Designing a minibinder against a Thiomicrospira FMN reductase

This site on the NADPH-dependent FMN reductase from Thiomicrospira poses a mixed chemical problem. Aromatic and aliphatic side chains lie among charged ones, across a helix and nearby loops, so a binder must cover greasy surface without stranding charges away from water or a partner.

Target sequence: MKFVGISGSLRAASTNTALLRATQELLPEGVTMEMVTLNALPMLNPDDLANGFPDLVNQLAAQAKAADALILATPEYNYSISAALKNYIDWLSIHPDAPFKHKPIAIMSSSPGIFGGARAQYHLRQMFIYADAKVLNGPEIMVGLSGEKITEQGELVDAASRDLIAQQMQALAKLAS

Starting binder, 72 residues: SMSYREEVEAWLRENGYEGTPKIRRIAQILLDYAPPDKSPEARAKFDEAMEEFKDIVETILEMEAEEDEGSQ

Predicted complex (target, then binder):
């Protein structure tokens, strides 16, 4: 069983990318996860479709389509998801492979604030209604006070957060099976 | 005087959210943060977190309204 983890953060030291690194250590037996960063993804411009889809977009769509489940880790910027993650969703939502349709999806976030990106998560759930994705309802992974829970080396050390991620991955594997 | 927990529970009851699992989950985050004392500094921190909590509730309600429209 293969998962794909997408970081909505472009910066190397992102605590949301750190959540995905922790997730690789917390997968059920028989499950692997590939990590994806969005640094090379161009901004969606429909004028570019006159030349067909960019190679990277075709590659990301095929990867998401083939995955048994997706994991989206997002920061909360201006009460919502990052522009990078929105761009990923927008590109793949117009791709003819329809990689989100019926796709099992888990959502996680971290932030310095106490609510750990709650607004971003609920906005993100709305974005998959049209695509008819199977977004996992719980457990919700909202890692607040991230400065206390994630080290400068990018390690999630908070035992409660790690336990919830492990539970979420078990639930995601069940949804994907 | 009311505890911070009593204030949150009163607000939930007043708005009809006592039986709403998503809202209660976010309320628990607020309550886990709440300071143990009532100093003016602690009160200001709680009031700020309470306002953020209310805004998150509004986001949940908007999501649920759109979800219902999208499934029809």
């Amino acid at each position: 069983m293969k998962f794909v983890g997408i970081s909505g953060s472009l910066r190397a030291a992102s605590t949301n990318t750190a959540l995905l690194r922790a997730t690789q250590e917390l997968l059920p037996e028989g499950v692997t996860m590939e990590m994806v960063t969005l640094n090379a993804l161009p901004m969606l411009n429909p004028d570019d479709l006159a030349n067909g889809f960019p190679d990277l977009v075709n590659q990301l769509a095929a990867q998401a389509k083939a995955a048994d489940a997706l994991i989206l880790a997002t920061p909360e910027y201006n009460y919502s998801i990052s522009a990078a993650l929105k761009n990923y969703i927008d590109w793949l939502s117009i791709h003819p492979d329809a990689p989100f349709k019926h796709k099992p999806i888990a959502i996680m976030s971290s932030s310095p604030g106490i609510f750990g990106g709650a607004r971003a998560q609920y906005h993100l759930r709305q974005m998959f209604i049209y695509a008819d994705a199977k977004v996992l309802n719980g457990p919700e992974i909202m890692v607040g006070l991230s400065g206390e829970k994630i080290t400068e080396q990018g390690e999630l050390v908070d035992a409660a957060s790690r336990d919830l991620i492990a539970q979420q991955m078990q639930a995601l594997a069940k949804l994907a099976s | 005087s009311m505890s911070y927990r009593e204030e949150v529970e009163a607000w939930l009851r007043e708005n009809g959210y006592e039986g709403t699992p998503k809202i209660r989950r976010i309320a628990q985050i607020l309550l886990d943060y709440a300071p143990p004392d009532k100093s003016p500094e602690a009160r200001a921190k709680f009031d700020e977190a309470m306002e953020e909590f209310k805004d998150i509730v509004e986001t949940i309600l908007e999501m649920e309204a759109e979800e219902d429209e999208g499934s029809q």

At the start, binder helices 2 and 3 gather hydrophobic residues around the target's loop residue Phe115. Helix 3 also follows the target helix past Tyr122, and binder Glu52 and Asp55 pair with target Arg119. All structures and binding changes here are computed predictions, not measurements. Each mutant is made from the best design so far, called the reference.

1. With methionine in place of Ile26, phenylalanine in place of Ile56 and aspartate in place of Glu66, the modeled complex suggests looser binding than the reference. Both original isoleucines touch target Phe115, and Glu66 meets target Gln126. The mutant has no reliable pose, so contacts cannot explain the loss.

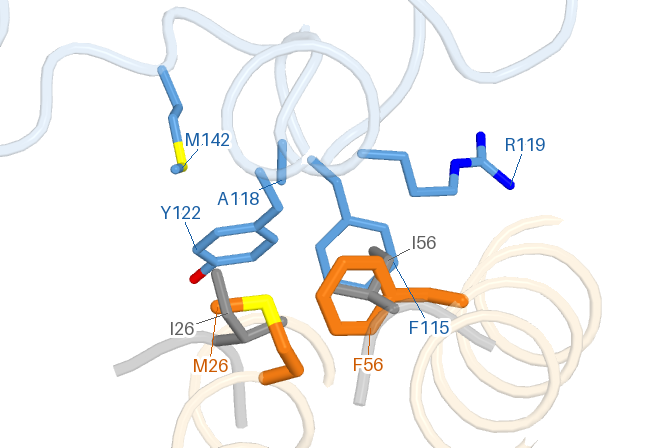
Phenylalanine in place of Ile56 and methionine in place of Ile26 near target Phe115 and Tyr122, with old side chains gray, new ones orange and target residues blue. Each close-up shows one of several predicted models, with close polar atoms joined by dashes; a bond that most other predictions lack is treated as absent in the text.

2. With phenylalanine in place of Ile26, leucine in place of Met63 and alanine in place of Glu66, affinity is estimated to be far higher than the reference's. From helix 2, Ile26 reaches only target Phe115, whereas Phe26 also reaches Ala118, Tyr122 and Met142. Leu63 keeps methionine's partners, and Ala66 only grazes the target. The ring plausibly fills a hydrophobic hollow, though its effect is not isolated. This mutant becomes the reference.

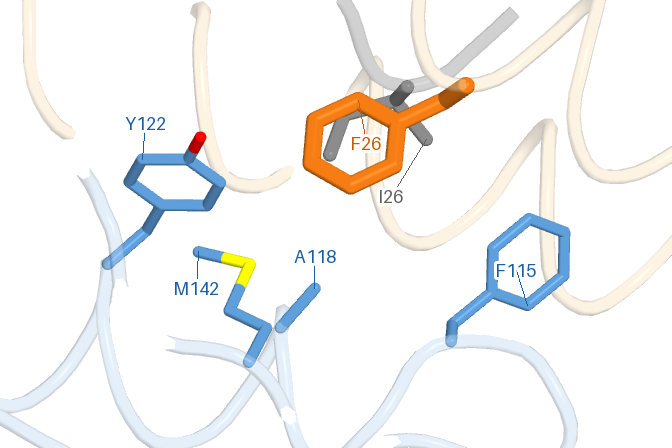
Phenylalanine in place of Ile26, with target Phe115, Ala118, Tyr122 and Met142.

3. Swapped into the reference, tyrosine in place of Phe53, glutamate in place of Asp55 and methionine in place of Ile56 are predicted to impair binding severely. On helix 3, Tyr53 and Met56 keep their predecessors' partners, but Glu55 loses the salt bridge to target Arg119. The acid's reach may matter as well as its charge.

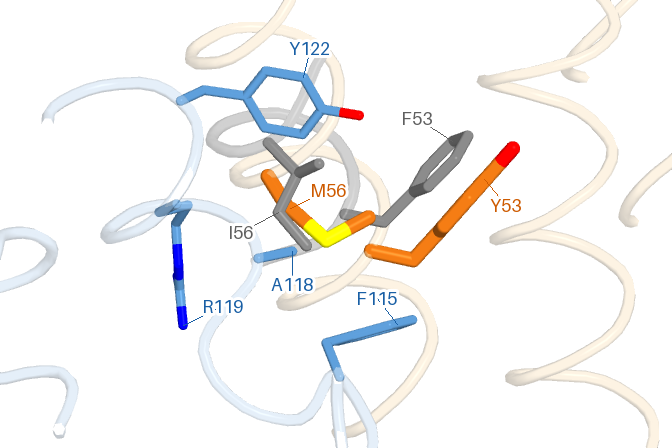
Methionine in place of Ile56 and tyrosine in place of Phe53, with target Phe115 and Arg119.

4. The mutant with phenylalanine in place of Tyr33, threonine in place of Asp55 and valine in place of Leu63 is expected to bind less tightly than the reference. Phe33 still meets target Ile114, but Thr55 offers target Arg119 a hydrogen bond instead of a salt bridge. Val63 keeps target Tyr122 and loses Arg125 and Gln126, probably because it is shorter.

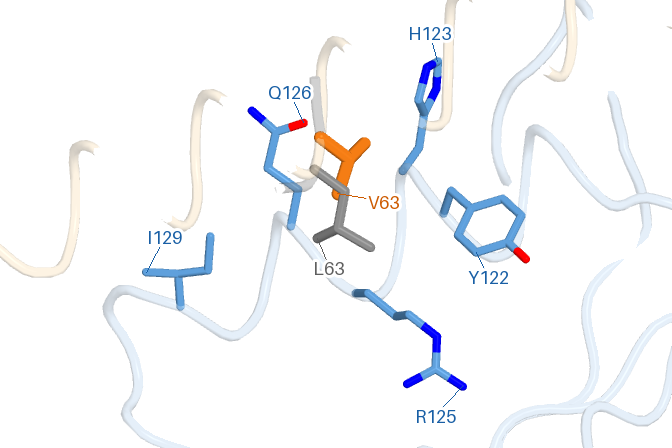
Valine in place of Leu63, with target Tyr122, Arg125 and Gln126.

5. With methionine in place of Ile29, methionine in place of Glu52 and isoleucine in place of Ala66, the mutant is predicted to bind far less avidly than the reference. Ile29 normally rests against target Ile114 and Phe115, while Glu52 pairs with target Arg119 despite lying near the target's Glu76. Removing that acid may cost more than the repulsion it relieves, but there is no dependable pose to check.

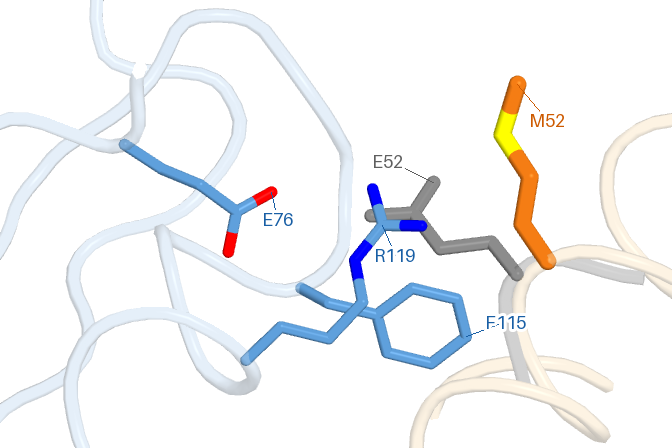
Methionine in place of Glu52, overlaid on the reference pose, with target Glu76, Phe115 and Arg119.

6. For valine in place of Ile29, methionine in place of Phe53 and serine in place of Glu62, modeling suggests much looser binding than the reference. Val29 and Met53 both stay on target Phe115, and Ser62 gives up only a glancing contact with target Gln126. These small changes do not explain so large a drop.

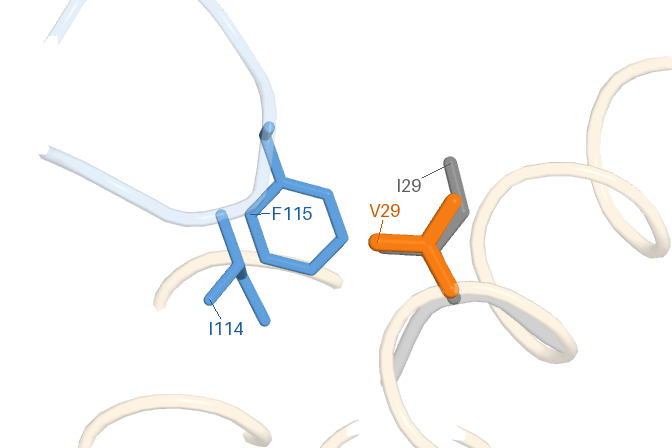
Valine in place of Ile29, with target Ile114 and Phe115.

7. With methionine in place of Lys22, proline in place of Asp55 and phenylalanine in place of Leu63, estimated affinity is far below the reference's. No trustworthy pose emerges. The mutations remove charges that pair with target Glu140 and Arg119, and proline, lacking a backbone amide hydrogen, may also disturb binder helix 3.

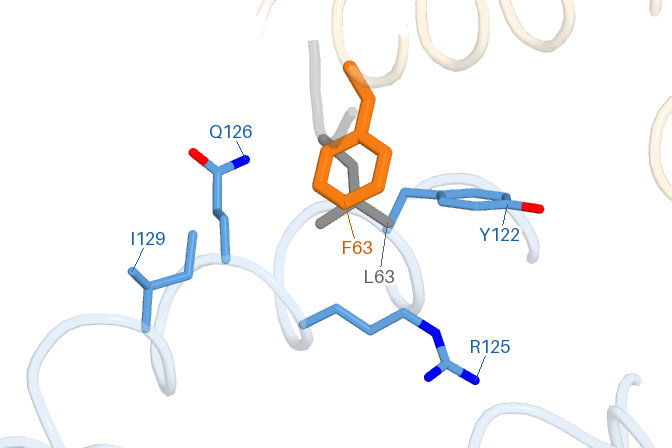
Phenylalanine in place of Leu63, with target Tyr122, Arg125 and Gln126.

8. Introduced into the reference, methionine in place of Ile29, leucine in place of Ala49 and asparagine in place of Leu63 weaken predicted binding. Leu49 gains target Ile114 as Met29 loses it, Asn63 lets go of target Arg125, and binder Phe53 leaves target Phe115. The added packing apparently fails to cover the losses.

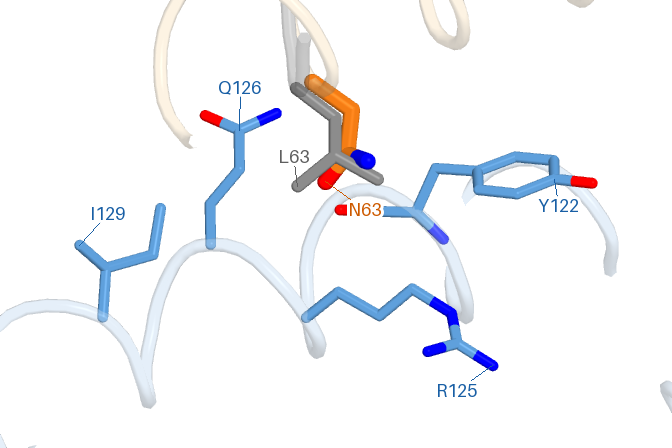
Asparagine in place of Leu63, with target Tyr122, Arg125 and Gln126.

9. The mutant with valine in place of Phe26, proline in place of Asp55 and glutamate in place of Leu63 is expected to bind far less tightly than the reference. Val26 falls short of target Ala118 and Met142, and Pro55 cannot form a salt bridge with target Arg119. Glu63 keeps leucine's partners but brings charge beside target Tyr122. Any of these could contribute.

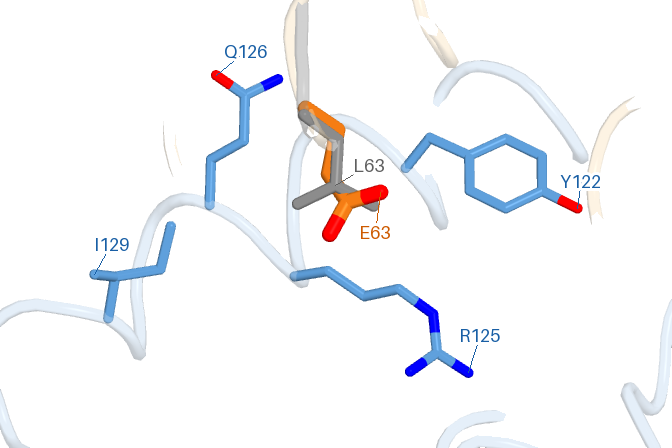
Glutamate in place of Leu63, with target Tyr122, Arg125 and Gln126.

10. With asparagine in place of Tyr33, asparagine in place of Ala49 and aspartate in place of Gly70, the mutant is predicted to bind more avidly than the reference. Asn33 keeps target Ile114, while Asn49 and Asp70 settle against target Ile114 and Ile129 respectively, which their smaller predecessors only brush. Polar side chains may suit these edges by adding contact while remaining partly hydrated. All three mutations pass into the new reference.

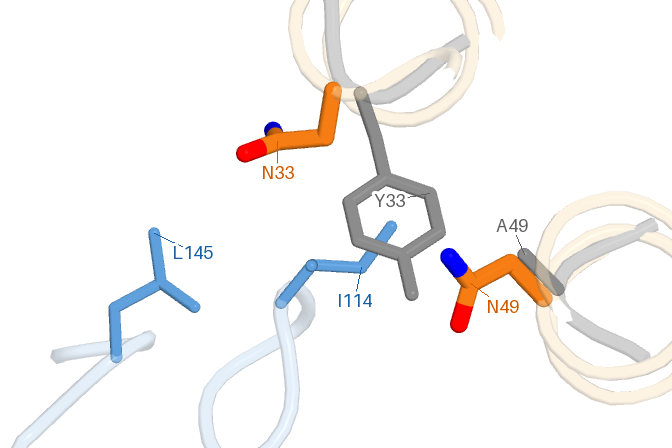
Asparagines in place of Tyr33 and Ala49, with target Ile114 and Leu145.

11. For glutamine in place of Lys22, glutamate in place of Ile56 and aspartate in place of Thr59, modeling suggests much looser binding than the reference. The mutant cannot be placed reliably. Ile56 ordinarily sits against target Phe115, Ala118 and Arg119, where burying a carboxylate is probably costly, and Gln22 lacks the charge to pair with target Glu140.

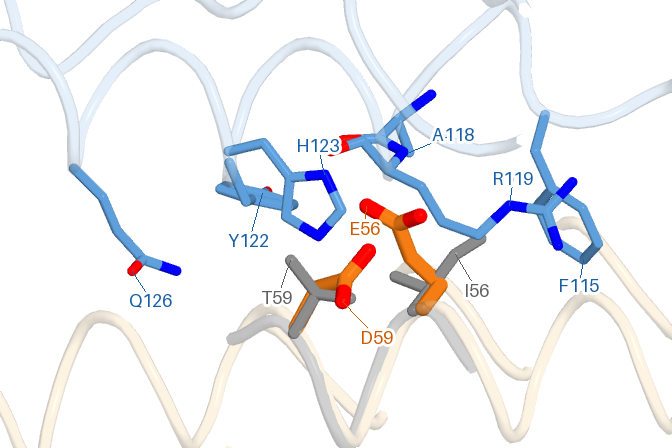
Glutamate in place of Ile56 and aspartate in place of Thr59, overlaid on the reference pose, with target Phe115, Arg119 and Tyr122.

12. With methionine in place of Phe26, aspartate in place of Thr59 and glutamate in place of Leu63, affinity is estimated to be lower than the reference's. Met26 retains only target Met142, and all three positions lose target Tyr122. Asp59 gains a salt bridge to target Arg119 as binder Glu52 loses its own, which suggests an exchange with little net benefit.

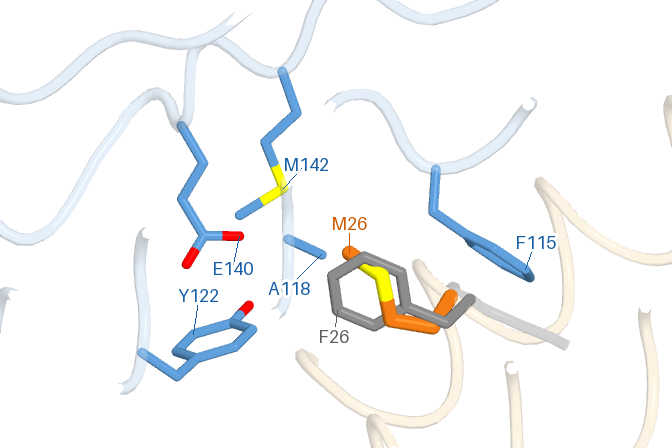
Methionine in place of Phe26, with target Phe115, Tyr122 and Met142.

13. Swapped into the reference, tyrosine in place of Ile56, glutamine in place of Ile60 and glutamine in place of Glu67 sharply impair predicted binding. The original residues meet target Phe115, Tyr122 and Ile129 respectively. Crowding at 56 and polarity at 60 are plausible causes, but the mutant's pose is too uncertain to tell.

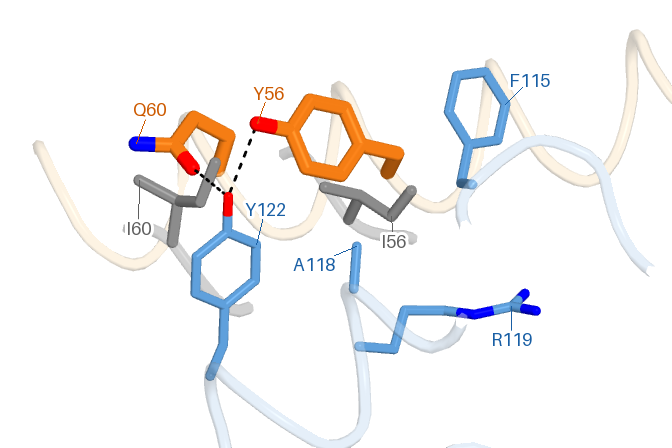
Tyrosine in place of Ile56 and glutamine in place of Ile60, with target Phe115 and Tyr122.

14. The mutant with arginine in place of Lys22, aspartate in place of Thr59 and glutamate in place of Leu63 is expected to bind far less tightly than the reference. Arg22 preserves the bridge to target Glu140, but Glu63 merely skims target Tyr122 and Arg125, and binder Glu67 and Asp70 lose target Ile129. The end of helix 3 appears to loosen, perhaps because the new acids favor water.

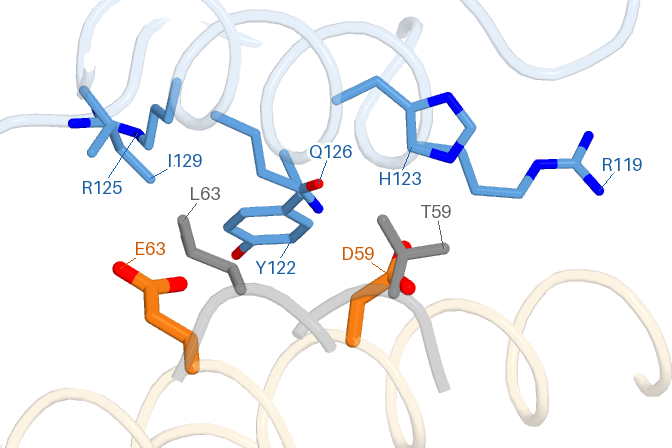
Aspartate in place of Thr59 and glutamate in place of Leu63, with target Tyr122, Arg125 and Ile129.

15. With leucine in place of Phe26, isoleucine in place of Phe53 and alanine in place of Asp70, the mutant is predicted to bind far less avidly than the reference. Leu26 reaches only target Phe115, which Ile53 still touches. Ala70 scarcely meets target Ile129, and binder Lys22 loses its bridge to target Glu140. Smaller side chains probably leave the site underfilled.

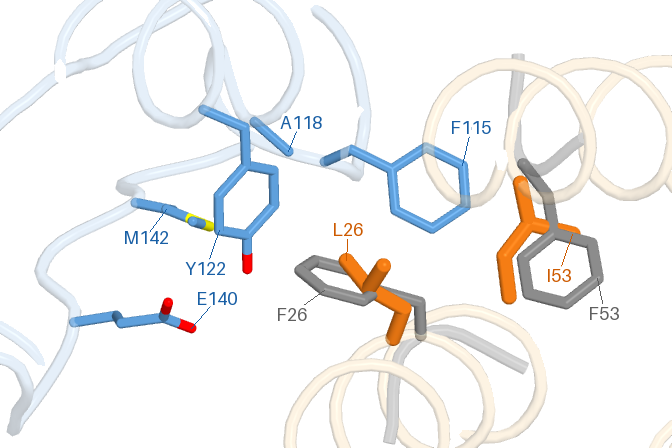
Leucine in place of Phe26 and isoleucine in place of Phe53, with target Phe115, Tyr122 and Met142.

The best design is mutant 10, which also carries the mutations of mutant 2. Its interface is modeled with confidence, and its predicted binding is far stronger than the starting binder's.

Final sequence: SMSYREEVEAWLRENGYEGTPKIRRFAQILLDNAPPDKSPEARAKFDENMEEFKDIVETILELEAAEDEDSQ

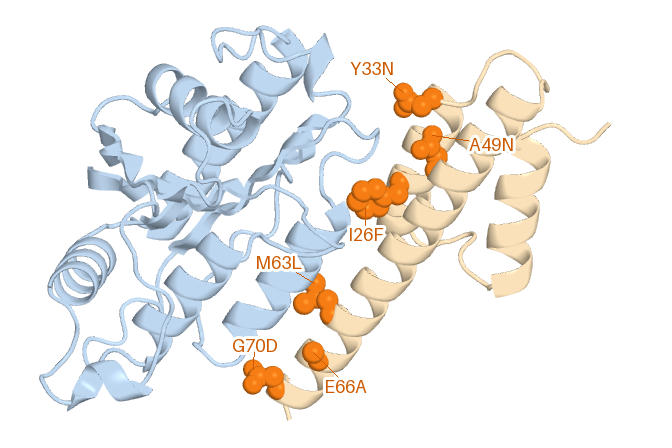
The final complex, with the target pale blue, the binder pale orange and side chains that differ from the start as orange spheres.

The predictions favor a closely fitted hydrophobic center over target Phe115 and Tyr122, although mutations always come in groups, so each preference is an inference. At binder position 26, phenylalanine spans more of the target than isoleucine, valine, leucine or methionine. Around it, the favored binder keeps aromatic Phe53, aliphatic Ile29, Ile56, Ile60 and Leu63, and small, neutral Thr59.

Beside that center, the predictions favor binder acids Glu52 and Asp55 facing target Arg119, and binder bases Lys22 and Arg25 facing target Glu140. The edges accept polar residues, with binder Asn33 and Asn49 on target Ile114 and binder Asp70 on target Ile129. The binder changes to avoid, as judged by predicted binding, are losing the ring at 26, adding bulk or charge at 56, putting acids at 59 or 63, introducing proline at 55 and removing the established salt bridges.